Biochemist: The target is a DUF559 domain-containing protein from Pseudomonadota, possibly just one domain of it, and the binder is a 69-residue helical minibinder.

Target: MRREPTEAQAEIWSMVRGQRLGGLKFKRQEQLGDYIVDFVCFGSRLIVEADGSQHAESASDAVRDGWLQVQGFRVLRFWNNDILKNPEGVARVILDAAQPPLPNPSPTAGERQ

Starting binder: SIYEVYLKAKRELNALADSNDLAEAEKYPALVEKYKKEESFDFTLKPQFEQYKPIIEARKAELKAAAAQ

Where does the binder sit?

Structural biologist: Against the target's strand from R74 to W79, its helix carrying G89, V93 and D96, and a loop around P101. Both the structures and the changes in binding are computed, with nothing measured at the bench.

Biochemist: Is the binder variant with D18N and F43G predicted to bind worse than the start?

Structural biologist: No, far better. F43, in helix 3, lay against target D51, R77, F78 and W79. Glycine gives up that packing but keeps the backbone hydrogen bond to R77, perhaps letting the main chain settle more easily against the strand. Binder position 18 only grazes the target before and after. Neither mutation can take sole credit, and both carry forward as the running best.

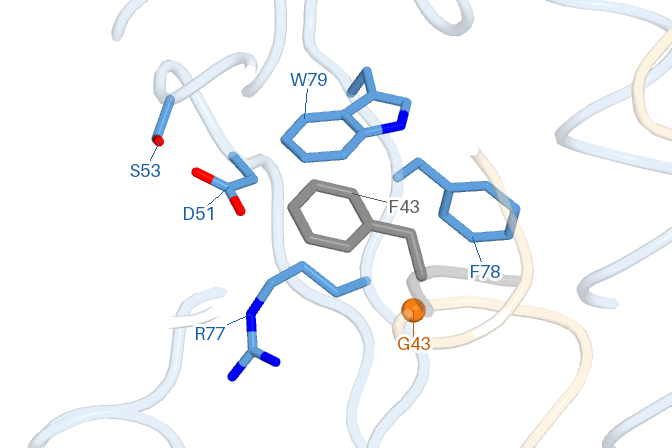
F43G near target D51, R77, F78 and W79, with the old side chain gray, the new one orange and target residues blue. Here and below, any dashes link polar atoms that lie close in one sampled model; the text goes by what most predictions agree on, which may be fewer bonds.

Biochemist: Should I expect R59L with E62L to leave binding intact, or change it?

Structural biologist: Expect a large change for the worse. In helix 3, R59 only brushed target G110, and E62 had no stable contact. Neither leucine engages the target, and the binder shifts. Replacing charges with greasy side chains may unsettle the helix surface, but the contacts don't explain so large a drop.

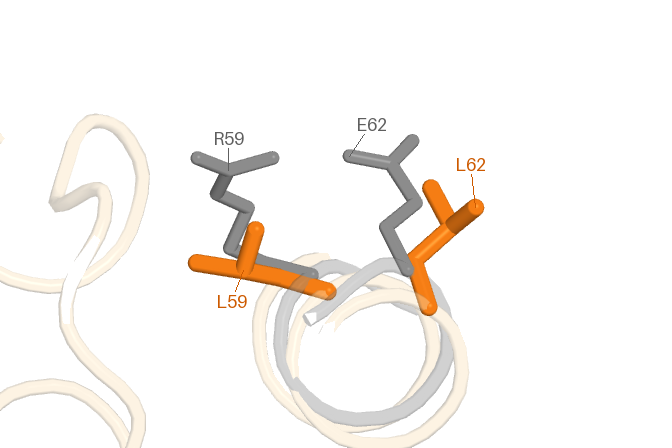
R59L and E62L, with the old binder overlaid on the new pose and no target residue near enough to draw.

Biochemist: True or false: L7M with E39K would favor binding.

Structural biologist: True, in the prediction, and both join the running best. M7 lightly touches target D96, where leucine had no lasting contact. The backbone of binder position 39 hydrogen-bonds to target W79 either way, so the source of the gain is unclear.

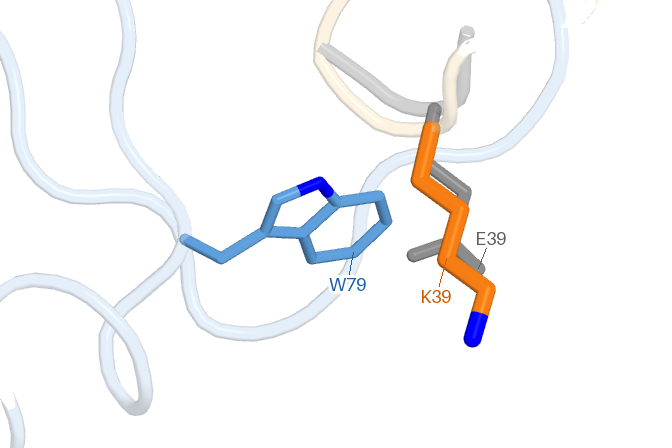
E39K beside target W79.

Biochemist: Were the binder to carry K10H and T44V, how would it fare?

Structural biologist: Likely worse than the running best. K10 formed a salt bridge with target D96, which the shorter, mostly neutral histidine loses. Binder Y6 also loses its hydrogen bond to D96, and binder I2 its contact with target D82. Position 44 rests on target F78 as either residue.

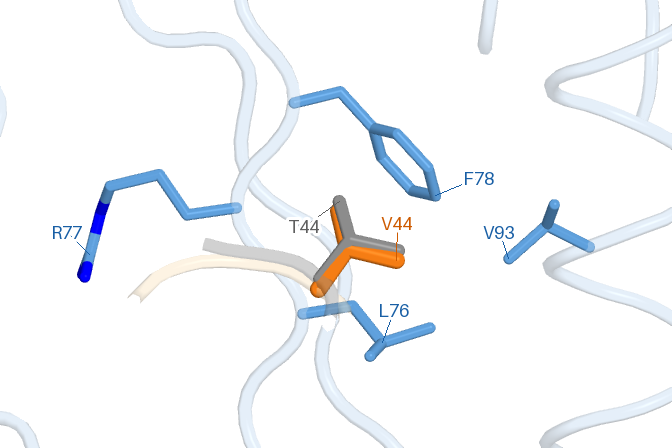
T44V among target L76, R77, F78 and V93.

Biochemist: I'm worried T44V alone might wreck binding. Should I be?

Structural biologist: No, it is predicted to enhance it, and it carries forward. Valine still meets target F78, but replaces threonine's hydroxyl with a methyl, which probably suits that aromatic surface better. This points to K10H as the previous variant's liability.

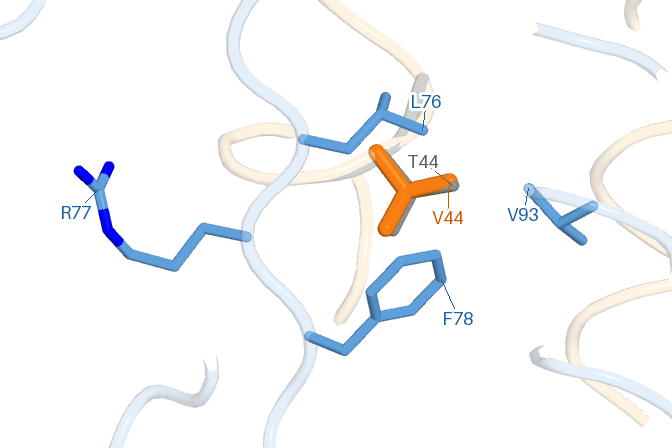
T44V alone, with target L76, R77, F78 and V93.

Biochemist: Is the variant with I2L and V32E going to bind worse?

Structural biologist: No, about equally, as modelled, so the running best stands. Leucine keeps isoleucine's contact with target F78 and trades G89 for V90 and V93, suggesting that this hydrophobic patch accepts either shape. Binder position 32, in helix 2, stays out of the interface.

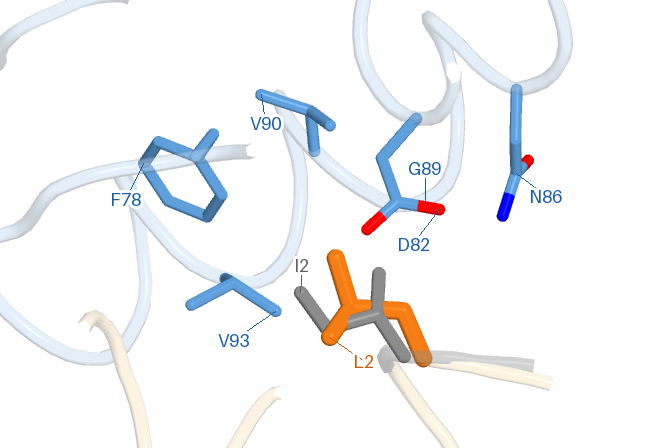
I2L near target F78, G89, V90 and V93.

Biochemist: Should I expect I2Y to preserve binding, or change it?

Structural biologist: The prediction is a change for the worse. Tyrosine still touches target F78, leaves G89 for V90, and adds hydrogen bonds to D82 and the W79 backbone. But the binder shifts, and its K39 backbone loses the bond to target W79. The ring may be too bulky for the original fit, whatever bonds it adds.

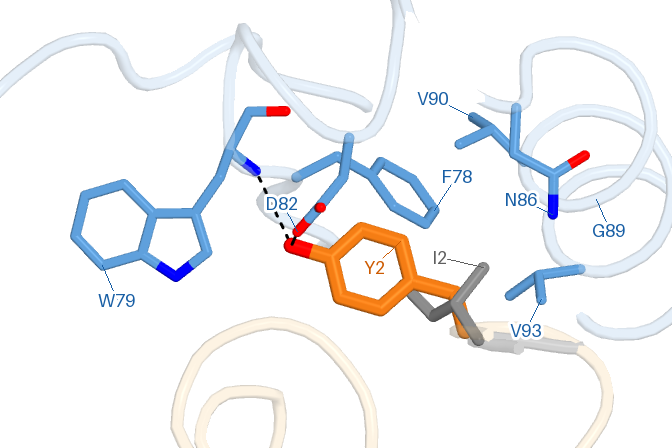
I2Y near target F78, W79, D82 and V90.

Biochemist: True or false: K10R with G43R would favor binding.

Structural biologist: False; predicted binding is far worse. R10 keeps the positive charge yet loses the salt bridge to target D96. R43 retains glycine's backbone bond, pairs with target D51 and lies against R77 and W79, while binder K39 loses its bond to W79. Either mutation could be responsible.

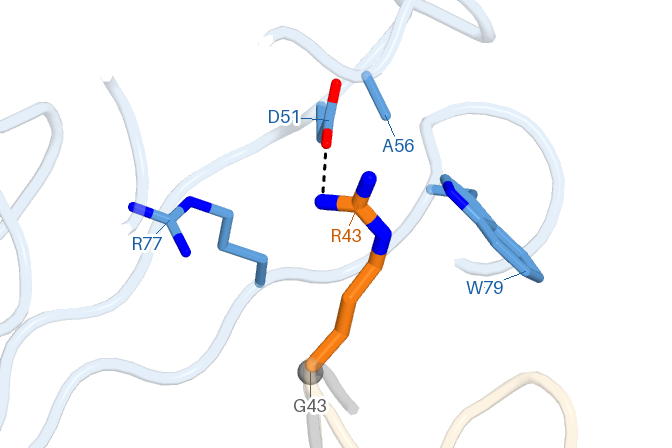
G43R near target D51, R77 and W79.

Biochemist: Were the binder to carry just G43N, how would it fare?

Structural biologist: Likely worse than the running best. Asparagine keeps the backbone bond to target R77 and adds packing there, but the bond from binder K39 to target W79 goes again. I infer that even a modest side chain crowds this spot.

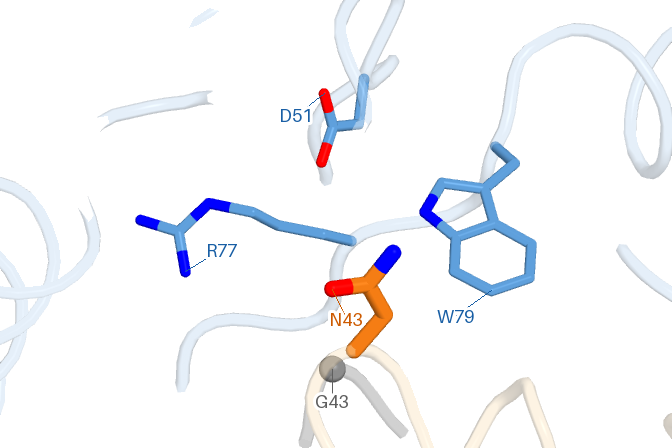
G43N near target D51, R77 and W79.

Biochemist: Should I worry that Y3W with N18H might wreck binding?

Structural biologist: No, predicted binding is about unchanged, and neither is kept. Tryptophan covers target G89, R92 and V93 as tyrosine did, and also reaches D96. H18 gains a contact with target P105, while binder I2 trades target F78 for V90. Either large aromatic seems to serve at position 3.

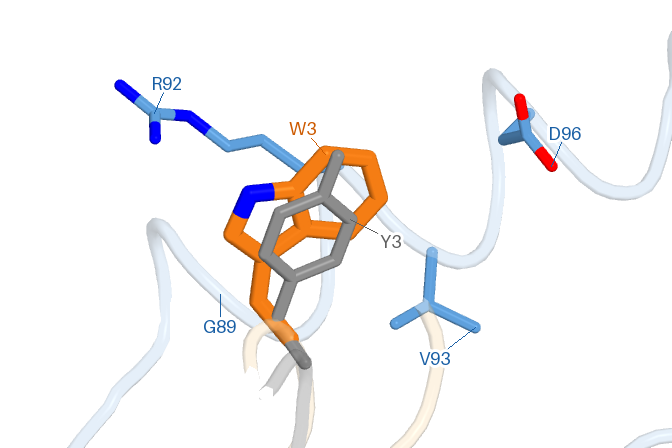
Y3W with target G89, R92, V93 and D96.

Biochemist: Is the S40R variant going to bind worse?

Structural biologist: No, about equally by prediction, so it isn't kept. This loop serine skimmed target W79, whereas arginine forms a salt bridge with target D82. Binder K39 loses its bond to W79, so gain and loss may cancel.

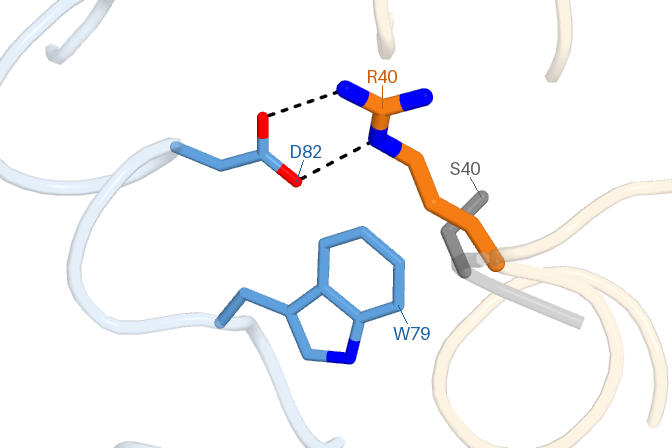
S40R beside target W79 and D82.

Biochemist: Should I expect Y3E with Y6H to leave binding intact?

Structural biologist: Expect it to worsen. E3 still touches target G89 and gains a hydrogen bond to N86, but gives up R92 and V93. H6 keeps its contacts with target V93 and D96, yet loses the bond to the A97 backbone. The smaller, more polar pair probably covers the target helix less well.

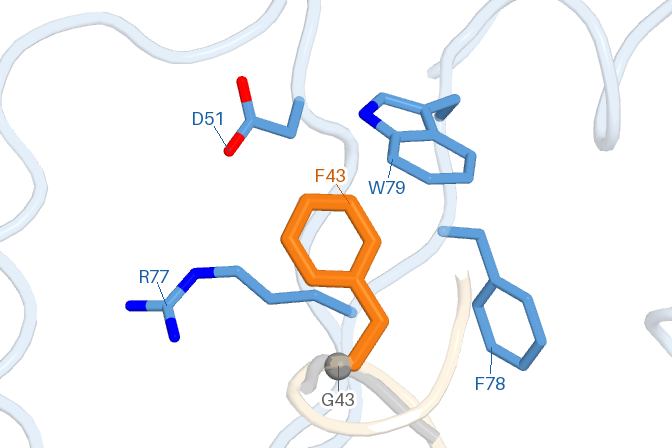
G43F near target D51, R77, F78 and W79.

Biochemist: True or false: G43F with Q51K would favor binding.

Structural biologist: False; predicted binding falls sharply. Phenylalanine regains its packing against target D51, R77, F78 and W79, and binder K39 loses its bond to W79. Q51 hydrogen-bonded to target R74; lysine bonds to the target's Q99 backbone instead and puts a positive charge beside R74. Crowding and repulsion may both contribute. In the series, this variant comes just before Y3E with Y6H, and both are compared with the same running best.

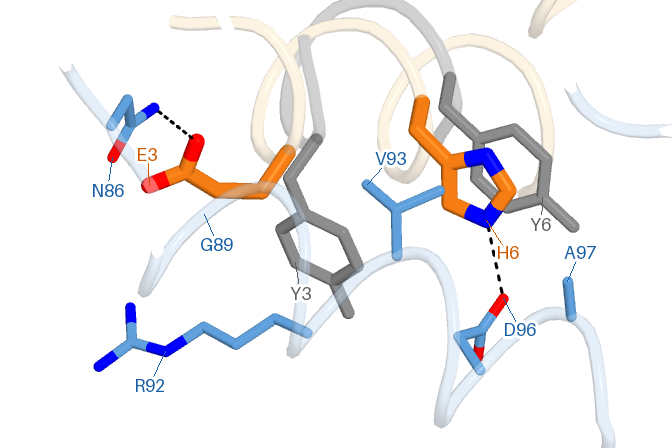
Y3E and Y6H near target N86, G89, R92, V93, D96 and A97.

Biochemist: How would a binder carrying A58R fare?

Structural biologist: Likely on par with the running best, which stays. Neither alanine nor arginine makes a lasting target contact from this part of helix 3.

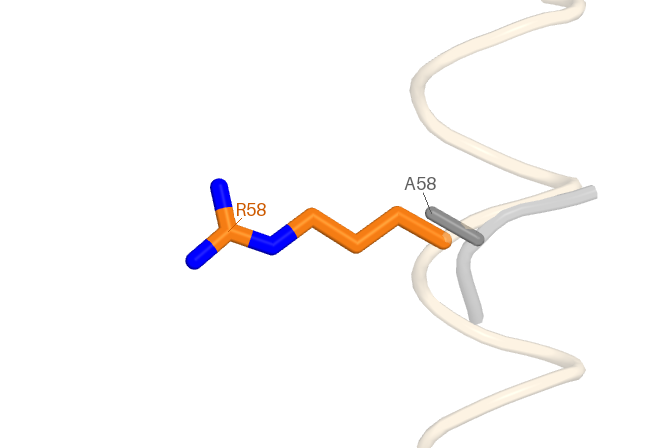
A58R, with no target residue near enough to draw.

Biochemist: I'm worried G43K with E50R might wreck binding. Should I be?

Structural biologist: Yes, binding is predicted to worsen greatly. K43 keeps the backbone bond, adds a salt bridge to target D51 and leans on R77 and W79, but binder K39 again loses its bond. R50 presses on target Q69, which glutamate hardly reached. The result fits crowding at position 43, though E50R may contribute.

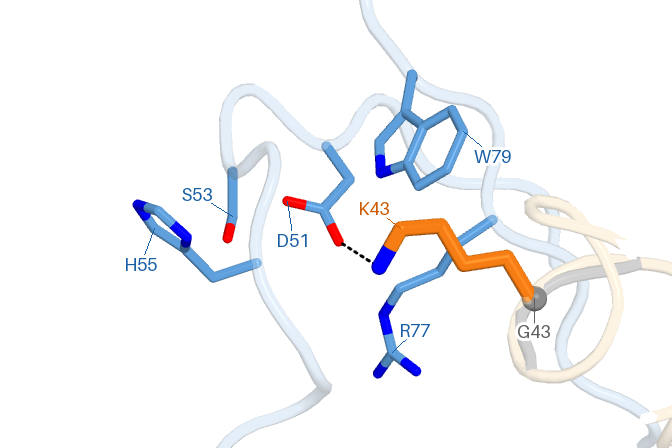
G43K near target D51, R77 and W79.

Biochemist: Is the K10Y variant going to bind worse?

Structural biologist: Yes, far worse in the prediction. Tyrosine loses the salt bridge to target D96 and only grazes L102. Binder Y6 also lets go of D96, and a new hydrogen bond to it from binder Y3 apparently cannot compensate. Lysine may both pair with the charge and help hold helix 1 in place.

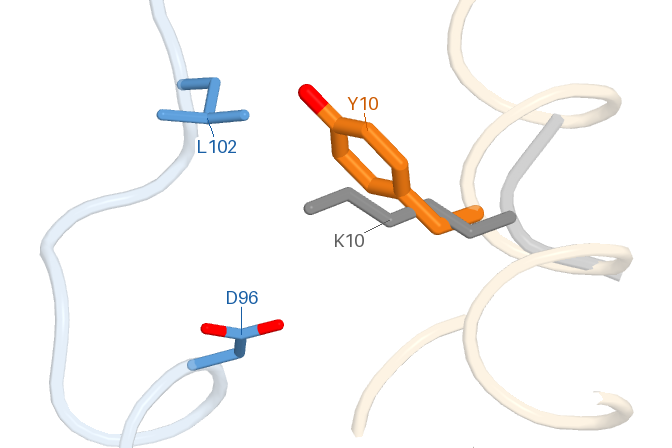
K10Y with target D96 and L102.

Biochemist: Which design is best overall?

Structural biologist: The one carrying L7M, D18N, E39K, F43G and T44V. It is predicted to bind far better than the start, with a confidently modelled interface.

Its sequence: SIYEVYMKAKRELNALANSNDLAEAEKYPALVEKYKKEKSFDGVLKPQFEQYKPIIEARKAELKAAAAQ

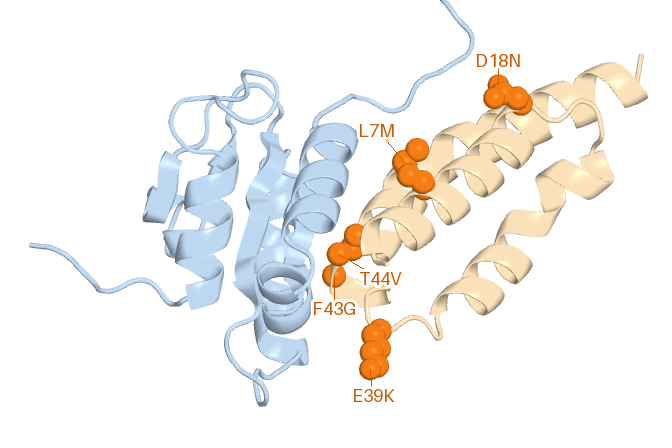
The final complex, with the target pale blue, the binder pale orange and side chains that differ from the start as orange spheres.

Biochemist: So what does this target want from a binder?

Structural biologist: On binder helix 1, the predictions favor an aliphatic residue at 2 against target F78, large aromatics at 3 and 6 over the target helix around V93, and lysine at 10 paired with target D96. Along the target strand, they favor glycine at binder 43, bonded through its backbone to R77, and valine at 44 against F78. The best design also bonds its position 39 backbone to target W79 and its Q51 to target R74, with its Y52 and I55 resting on target P101.

They disfavor replacing binder K10 or G43, tyrosine at 2, and the leucine pair at 59 and 62. An added salt bridge or hydrogen bond is no assurance of better predicted binding when existing contacts are lost along the way.